The target is phenol hydroxylase from Pseudomonadota, possibly a single domain of it.

Target sequence: MMSKEKFLKYVHVTGLQSNKFIEFDFAIGDPLLYVELILPIDQFQVFCAKNKVLFLTPEQVKEVDYDRLKWRYGSPGELEEA

Starting antibody Fv, numbered sequentially along each chain: VH: EVQLQESGPSLVKPSQTLSLTCSVTGDSMTDDVWSWIRKFPGNKLEYMGYIYDDGETAYHPSLKSRISITRDTSKNQYYLQLNSVTTEDTATYYCARYFLDYWGQGTSVTVSS VL: DIVLTQSPATLSVTPGDSVSLSCRASQSVYYNLHWYQQKSHESPRLLIKYVSFRSSGIPSRFSGSGSGTDFTLSINSVETEDFGMYFCQQVSPPVSTFGGGTKLEIK

Predicted starting complex, target first:
Amino acid sequence: MMSKEKFLKYVHVTGLQSNKFIEFDFAIGDPLLYVELILPIDQFQVFCAKNKVLFLTPEQVKEVDYDRLKWRYGSPGELEEA
Amino acid sequence: EVQLQESGPSLVKPSQTLSLTCSVTGDSMTDDVWSWIRKFPGNKLEYMGYIYDDGETAYHPSLKSRISITRDTSKNQYYLQLNSVTTEDTATYYCARYFLDYWGQGTSVTVSS
Amino acid sequence: DIVLTQSPATLSVTPGDSVSLSCRASQSVYYNLHWYQQKSHESPRLLIKYVSFRSSGIPSRFSGSGSGTDFTLSINSVETEDFGMYFCQQVSPPVSTFGGGTKLEIK
Repeated sequence: MMSKEKFLKYVHVTGLQSNKFIEFDFAIGDPLLYVELILPIDQFQVFCAKNKVLFLTPEQVKEVDYDRLKWRYGSPGELEEA
Repeated sequence: EVQLQESGPSLVKPSQTLSLTCSVTGDSMTDDVWSWIRKFPGNKLEYMGYIYDDGETAYHPSLKSRISITRDTSKNQYYLQLNSVTTEDTATYYCARYFLDYWGQGTSVTVSS
Repeated sequence: DIVLTQSPATLSVTPGDSVSLSCRASQSVYYNLHWYQQKSHESPRLLIKYVSFRSSGIPSRFSGSGSGTDFTLSINSVETEDFGMYFCQQVSPPVSTFGGGTKLEIK
């Protein structure tokens, strides 16, 4: 019963290294709150299966990309409080 | 090495339910994700959906109202059920591991009166 | 939905030729693009994962490149066993989609 309330786990592949490694963002619950990870490709596939990951939708990728720009250059046309 | 084999009828009448079985050998289904894919005449591939070893599923939106994927881990098998078939469901059906690195041989299914 | 457009639909070559097969996505798929080969009367076979990583057992004459929306499968010095269909795949939720395929045939 309670297992249906789990946070979803998200993955977004962001890079390839040395013909053997996958760079990716991993998030639980909120795609914007990700950590950057790197794994060998076979271990990445095991990681994805065991965690029941969802790859980001195109809309989610745009949101992550926009937020990443906001952190580096500020939000276009928007003033931040604090 | 993982091996998959589809089984089921090769002919199904319109409005009936298509039922297929995938038998997995050479490794356990646990801790993995298992898929159904079909290839229509004309070489169009469609990823139909997948099932985790705990029974959770994801389906192609166009099939969601009539598809069911289930599994029996004690038999190391998973199943496709497609309700209310039409001639447009005529295809070769494949079972495969989620990342599509292992495929079954495929089974040809014709939907015809 | 993300649409993958493969071109050309058919490519006729002589063994020994080098060829490039194109796959174009309607939206960026970053590196989430894979390539499959399907020979007559066989199941699809994973060739290239994540744009450029050859799957186990795949000959080095196969290579992949690209990013974002434009991807290429290259075959250097086509061999007779290479003739067949080639498909690209992307993995956006809820399930992935495939390109329409390129048929590689003997001239």

All structures and binding effects here are computed, and however plausible, none has been measured.

## Mutant 1: VL 30 and 49

The VL Tyr30→Glu/Lys49→Thr mutant probably binds about as strongly as the starting design. In CDR-L1, Tyr30 lies against target His12 and Val61 and hydrogen-bonds to target Asp65. Glutamate bonds to His12 instead but brings a like charge near Asp65, effects that may cancel. Framework Thr49 keeps the lysine's contact with target Ile41.

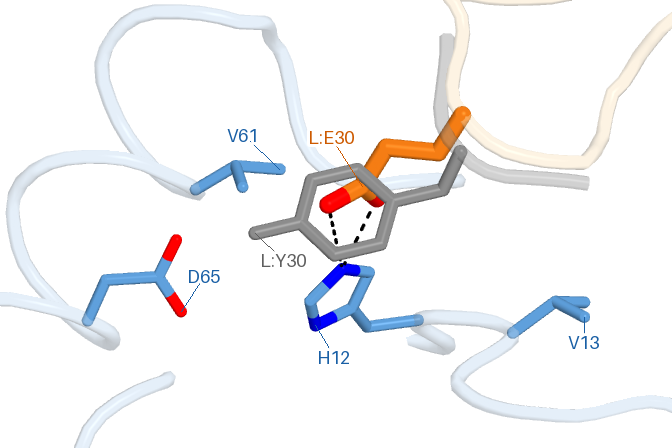
VL Tyr30→Glu, with the old side chain gray, the new one orange, and target His12, Val13, Val61 and Asp65 blue. The close-ups each come from a single predicted structure, whose polar contacts are dashed; the discussion ignores those that don't recur across predictions.

## Mutant 2: VH 52 and VL 30

Predicted binding after VH Tyr52→His/VL Tyr30→Thr is about the same. The CDR-H2 histidine still rests on target Lys52 and adds a hydrogen bond to the backbone of target Ala49. The shorter VL Thr30 keeps target His12 but loses Val61 and Asp65.

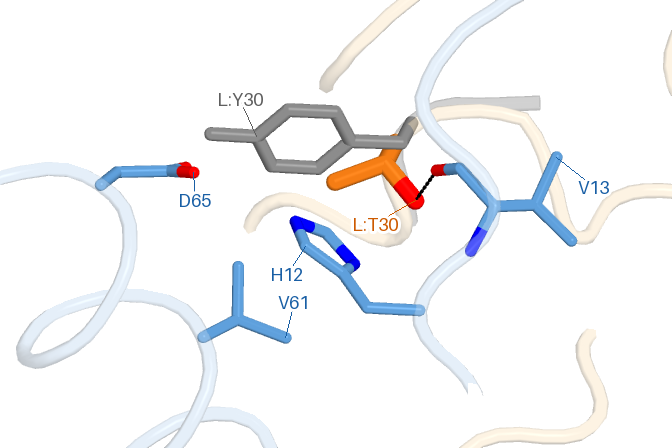
VL Tyr30→Thr beside target His12, Val61 and Asp65.

## Mutant 3: VH 99

Introducing VH Phe99→Val leaves predicted binding essentially unchanged. The CDR-H3 phenylalanine covers target Gln45 and Cys48, whereas valine only grazes Gln45. New contacts may compensate: VL Lys49 hydrogen-bonds to target Gln45, and VL Tyr50 reaches target Phe55.

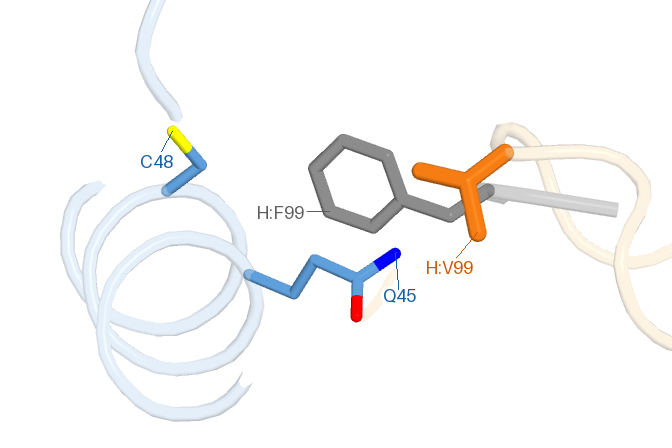
VH Phe99→Val beside target Gln45 and Cys48.

## Mutant 4: VH 99 and VL 31

When VH Phe99→Gln/VL Tyr31→Gly is modeled, the complex is greatly destabilized. No reliable binding arrangement emerges, so the new contacts are unknown. Glycine removes a ring that lies along target strand residues Val13 to Leu16, and glutamine replaces another beside target Gln45. Either loss could be responsible.

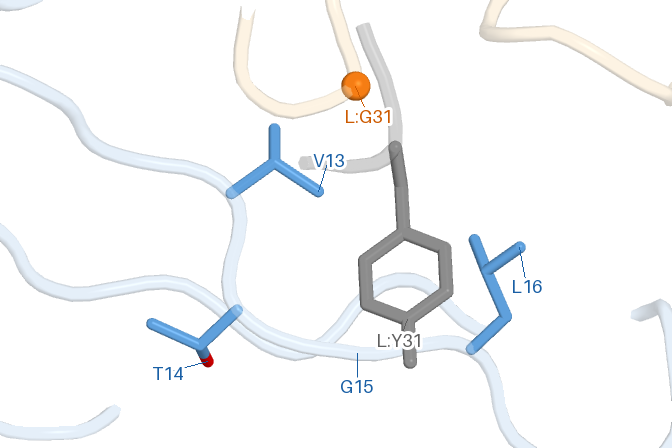
VL Tyr31→Gly beside target Val13 to Leu16.

## Mutant 5: VL 30 and 92

The VL Tyr30→Trp/Ser92→Ile mutant probably binds about as well as the starting design. Tryptophan keeps target His12 and Val61 and adds Pro58, but gives up the Asp65 bond. Ile92 in CDR-L3 also settles against target Pro58, while VL Ile2 loses it, so the added bulk may mostly redistribute packing.

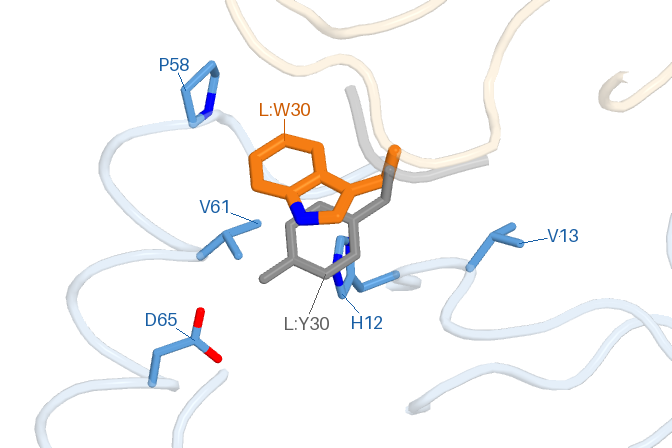
VL Tyr30→Trp beside target His12, Pro58, Val61 and Asp65.

## Mutant 6: VL 30

Computed binding after VL Tyr30→Arg is about the same. Arginine preserves the packing against target His12 and Val61 and turns the Asp65 hydrogen bond into a salt bridge, while VL Gln27 loses target Pro58. Pairing charges here appears to offer little.

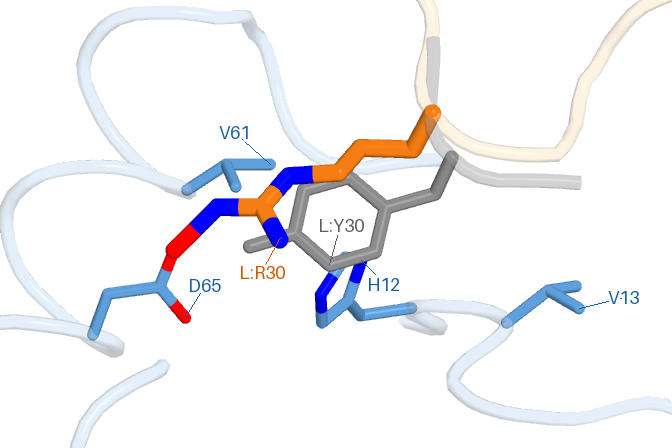
VL Tyr30→Arg beside target His12, Val61 and Asp65.

## Mutant 7: VL 49 and 53

Introducing VL Lys49→Tyr/Phe53→Ser hardly changes predicted binding. Phe53 in CDR-L2 spans target Leu16, Asn19 to Ile22, and Ile41, whereas serine makes only a hydrogen bond to the Asn19 backbone. Tyr49 against target Ile41 and a new bond from VL Ser52 to target Asn19 may offset the lost packing.

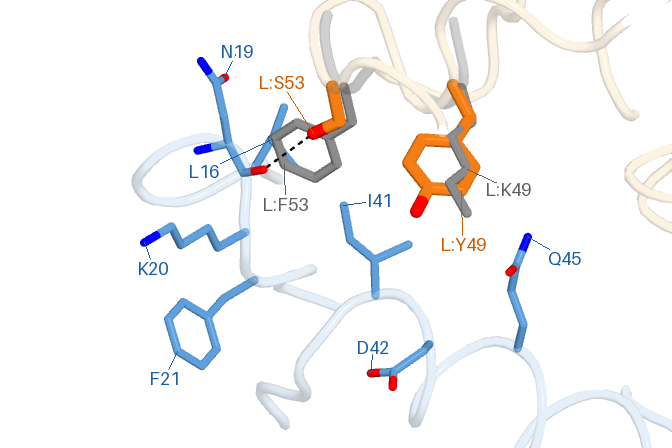
VL Lys49→Tyr/Phe53→Ser beside target Leu16, Asn19, Ile41 and Gln45.

## Mutant 8: VH 31 and 99

When VH Asp31→Ser/Phe99→Tyr is modeled, the complex is stabilized, making this the best design so far. Tyr99 keeps target Gln45 and shifts from Cys48 to Ala49 on the target helix, which VH Val33 now only brushes. Ser31 in CDR-H1, like the aspartate, makes little contact.

Elsewhere, VH Asp53 gains a salt bridge to target Lys50, and VL Lys49 a hydrogen bond to target Gln45. The binder may sit better along the helix, but neither mutation can be credited alone.

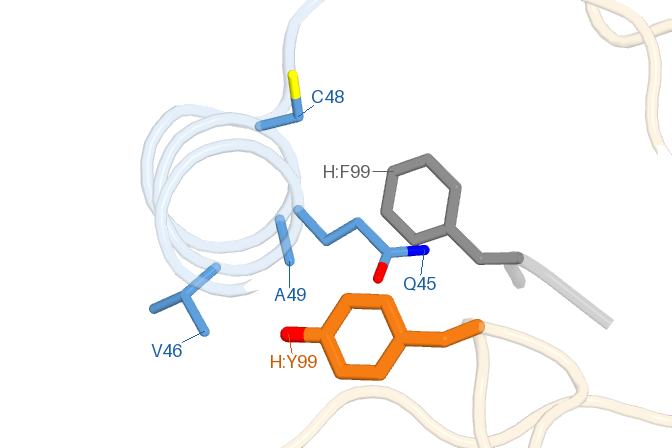
VH Phe99→Tyr beside target Gln45, Cys48 and Ala49.

## Mutant 9: VH 57 and VL 31

The VH Thr57→Trp/VL Tyr31→Phe mutant is expected to bind less strongly than the best design so far. Phe31 covers the same target strand, Val13 to Leu16, and Trp57 merely skims target Lys4 from a position that had no steady contact. These contacts do not explain the decline.

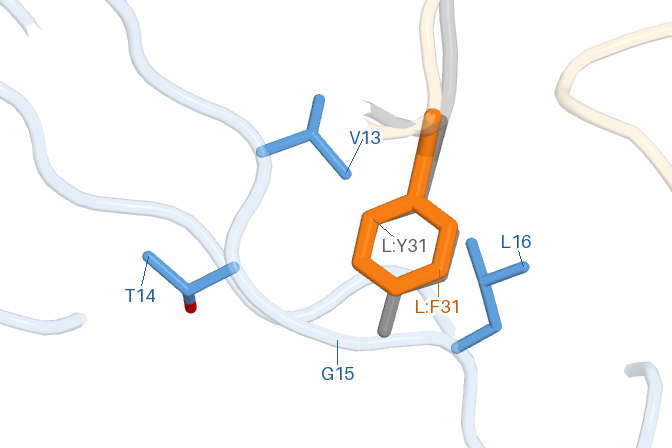
VL Tyr31→Phe beside target Val13 to Leu16.

## Mutant 10: VL 49

Predicted binding after VL Lys49→Thr is about the same. Threonine retains target Ile41 but drops the salt bridge to target Asp42 and the hydrogen bond to Gln45. Those polar links seem dispensable, perhaps because they barely repay the cost of shedding water.

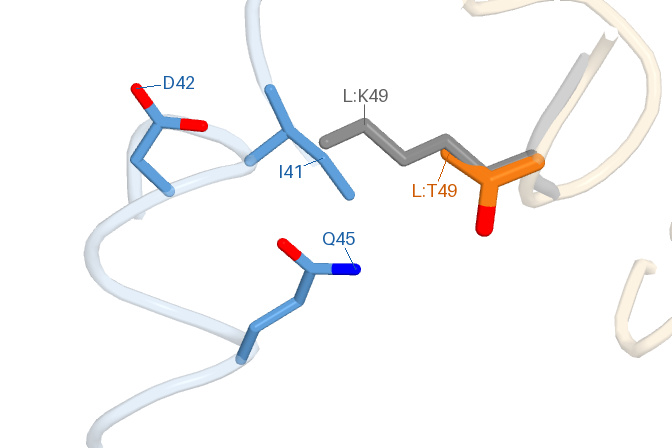
VL Lys49→Thr beside target Ile41, Asp42 and Gln45.

## Mutant 11: VH 53 and VL 50

Introducing VH Asp53→Asn/VL Tyr50→Lys sharply weakens predicted binding, and the binder cannot be placed with confidence. Asparagine lacks the charge that pairs with target Lys50. The new VL lysine replaces a CDR-L2 ring nestled among hydrophobic target residues Ile22, Ile41, Phe44 and Phe55.

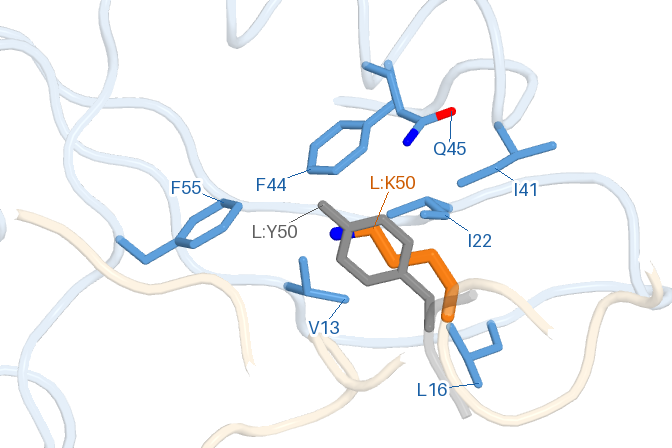
VL Tyr50→Lys, laid onto the earlier design's pose, beside target Ile22, Ile41, Phe44 and Phe55.

## Mutant 12: VL 50

When VL Tyr50→Lys is modeled alone, the complex is again greatly destabilized. Lysine still reaches target Ile22 and Ile41 but loses Phe44 and Phe55. This mutation thus suffices for a large drop, likely because it removes aromatic packing and puts a charge in a nonpolar patch.

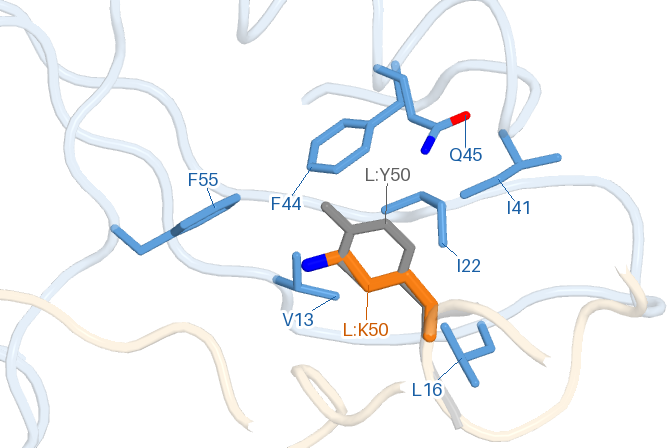
VL Tyr50→Lys beside target Ile22, Ile41, Phe44 and Phe55.

## Mutant 13: VL 30

The VL Tyr30→Ser mutant is predicted to bind more strongly and becomes the best design so far, retaining VH Ser31 and Tyr99. Serine loses the bond to target Asp65 and only grazes target His12, Val13 and Val61, so the contacts do not account for the gain. A large side chain appears unnecessary here, though size may not be the whole story, since threonine brings no gain in mutant 2.

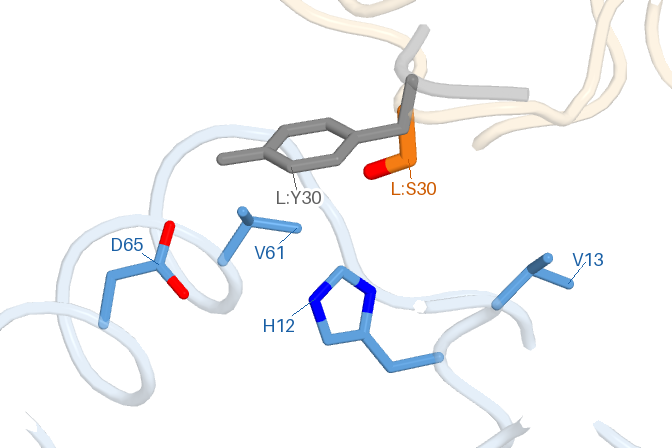
VL Tyr30→Ser beside target His12, Val13, Val61 and Asp65.

## Mutant 14: VH 99 and VL 53

Computed binding after VH Tyr99→Gln/VL Phe53→Ile is far weaker than for the best design so far. Glutamine loses target Ala49 and scarcely reaches Gln45. Isoleucine keeps target Leu16, Asn19 and Ile41 but loses Lys20 to Ile22. VL Lys49 also loses its polar links, and VL Tyr50 slips off target Ile41. Both mutants with VH Gln99 fare badly, which casts suspicion on it, but neither isolates it.

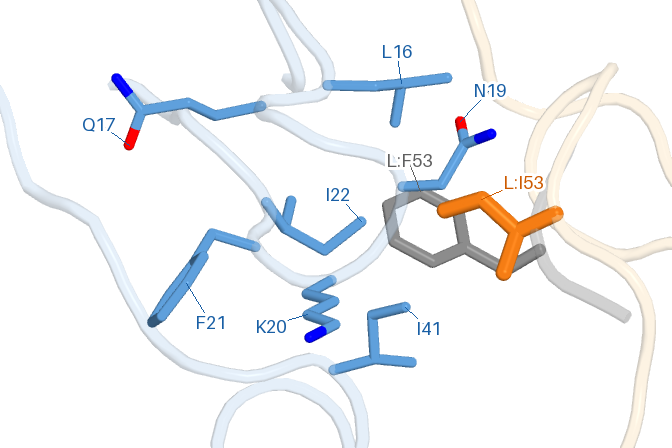
VL Phe53→Ile beside target Leu16, Asn19 to Ile22, and Ile41.

## Mutant 15: VH 99 and VL 53

Introducing VH Tyr99→Trp/VL Phe53→Lys weakens predicted binding. Tryptophan meets target Gln45 and Cys48, giving up Ala49. Lysine bonds to the backbone of target Asn19 and keeps Ile41, but abandons the target's strand residues. VL Tyr31 and Asn32 also lose target Leu16 and Phe55, respectively, suggesting a wider loosening that either mutation could cause.

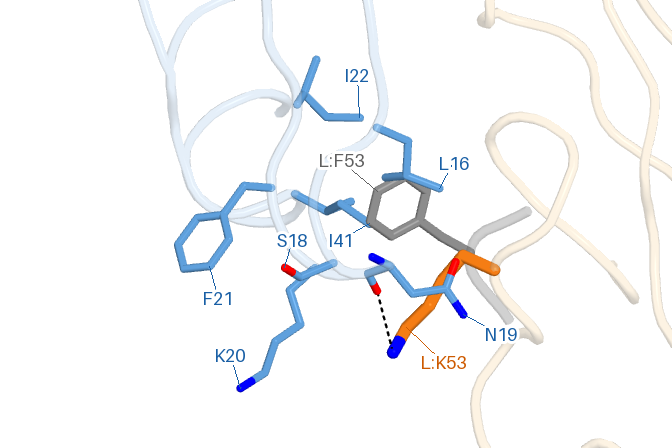
VL Phe53→Lys beside target Leu16, Asn19 to Ile22, and Ile41.

## Mutant 16: VH 33 and VL 91

When VH Val33→Pro/VL Val91→Thr is modeled, the complex is stabilized, and both mutations join the best design so far. Proline sits against target Ala49, which valine only brushes, and VH Ser31 gains a backbone hydrogen bond to target Lys50. Thr91 in CDR-L3 eases away from target Phe55, while VL Tyr50 trades that residue for target Val13. Proline may hold CDR-H1 in a favorable shape, though its contribution is not separated from threonine's.

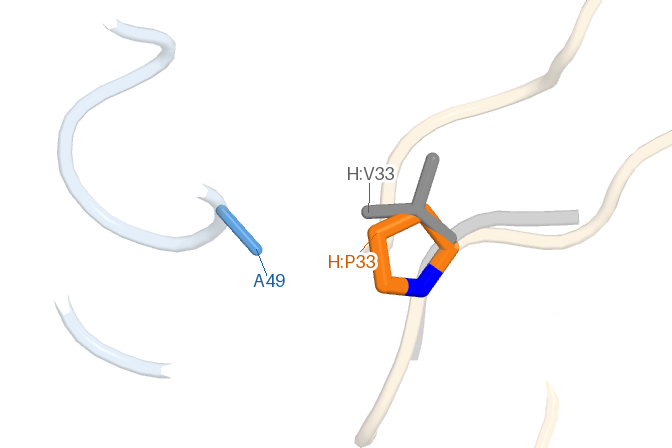
VH Val33→Pro beside target Ala49.

## Mutant 17: VH 31 and VL 50

The VH Ser31→Leu/VL Tyr50→Thr mutant is expected to bind less strongly than the best design so far. Leu31 loses the backbone bond to target Lys50. Where Tyr50 spans target Val13, Ile22, Ile41, Phe44 and Gln45, threonine reaches only Ile22. This fits a need for a broad ring at VL 50, although leucine may share the blame.

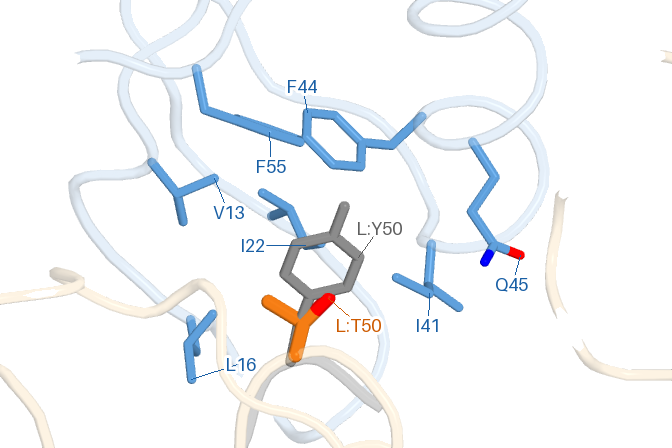
VL Tyr50→Thr beside target Val13, Ile22, Ile41, Phe44 and Gln45.

## What the target wants from a binder

The best design overall is mutant 16, predicted to bind far better than the starting design, with a confidently modeled interface. It carries VH Asp31→Ser/Val33→Pro/Phe99→Tyr and VL Tyr30→Ser/Val91→Thr.

Final sequences: VH: EVQLQESGPSLVKPSQTLSLTCSVTGDSMTSDPWSWIRKFPGNKLEYMGYIYDDGETAYHPSLKSRISITRDTSKNQYYLQLNSVTTEDTATYYCARYYLDYWGQGTSVTVSS VL: DIVLTQSPATLSVTPGDSVSLSCRASQSVSYNLHWYQQKSHESPRLLIKYVSFRSSGIPSRFSGSGSGTDFTLSINSVETEDFGMYFCQQTSPPVSTFGGGTKLEIK

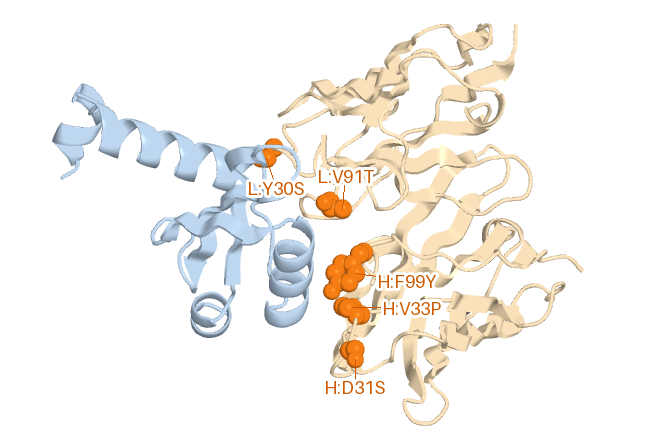
The final complex, with the target pale blue, the binder pale orange and the changed side chains as orange spheres.

The predictions favor aromatic VL side chains over the target's strands and hydrophobic patch. The clearest case is VL Tyr50, against target Ile22, Ile41 and Phe44. VL Tyr31 and Phe53 extend that cover, though both are changed only in pairs, and serine at VL 53 is tolerated alongside VL Tyr49.

Along the target helix, the favored combination has VH Tyr99 and Pro33 against target Ala49 and a small VH Ser31 by target Lys50, with VL Thr91 accompanying the proline. Acidic VH Asp53, Asp54 and Glu56 pair with target Lys50 and Lys52, and VL Pro93 rests on the target loop from Phe55 to Thr57, but none is tested alone. Serine is preferred at VL 30, and VL 49 needs no charge.

Above all, the predictions argue against lysine at VL 50. Paired mutations also counsel caution with threonine there, glycine or phenylalanine at VL 31, isoleucine or lysine at VL 53, and glutamine or tryptophan at VH 99. Extra bulk or a salt bridge at VL 30 brings no predicted benefit.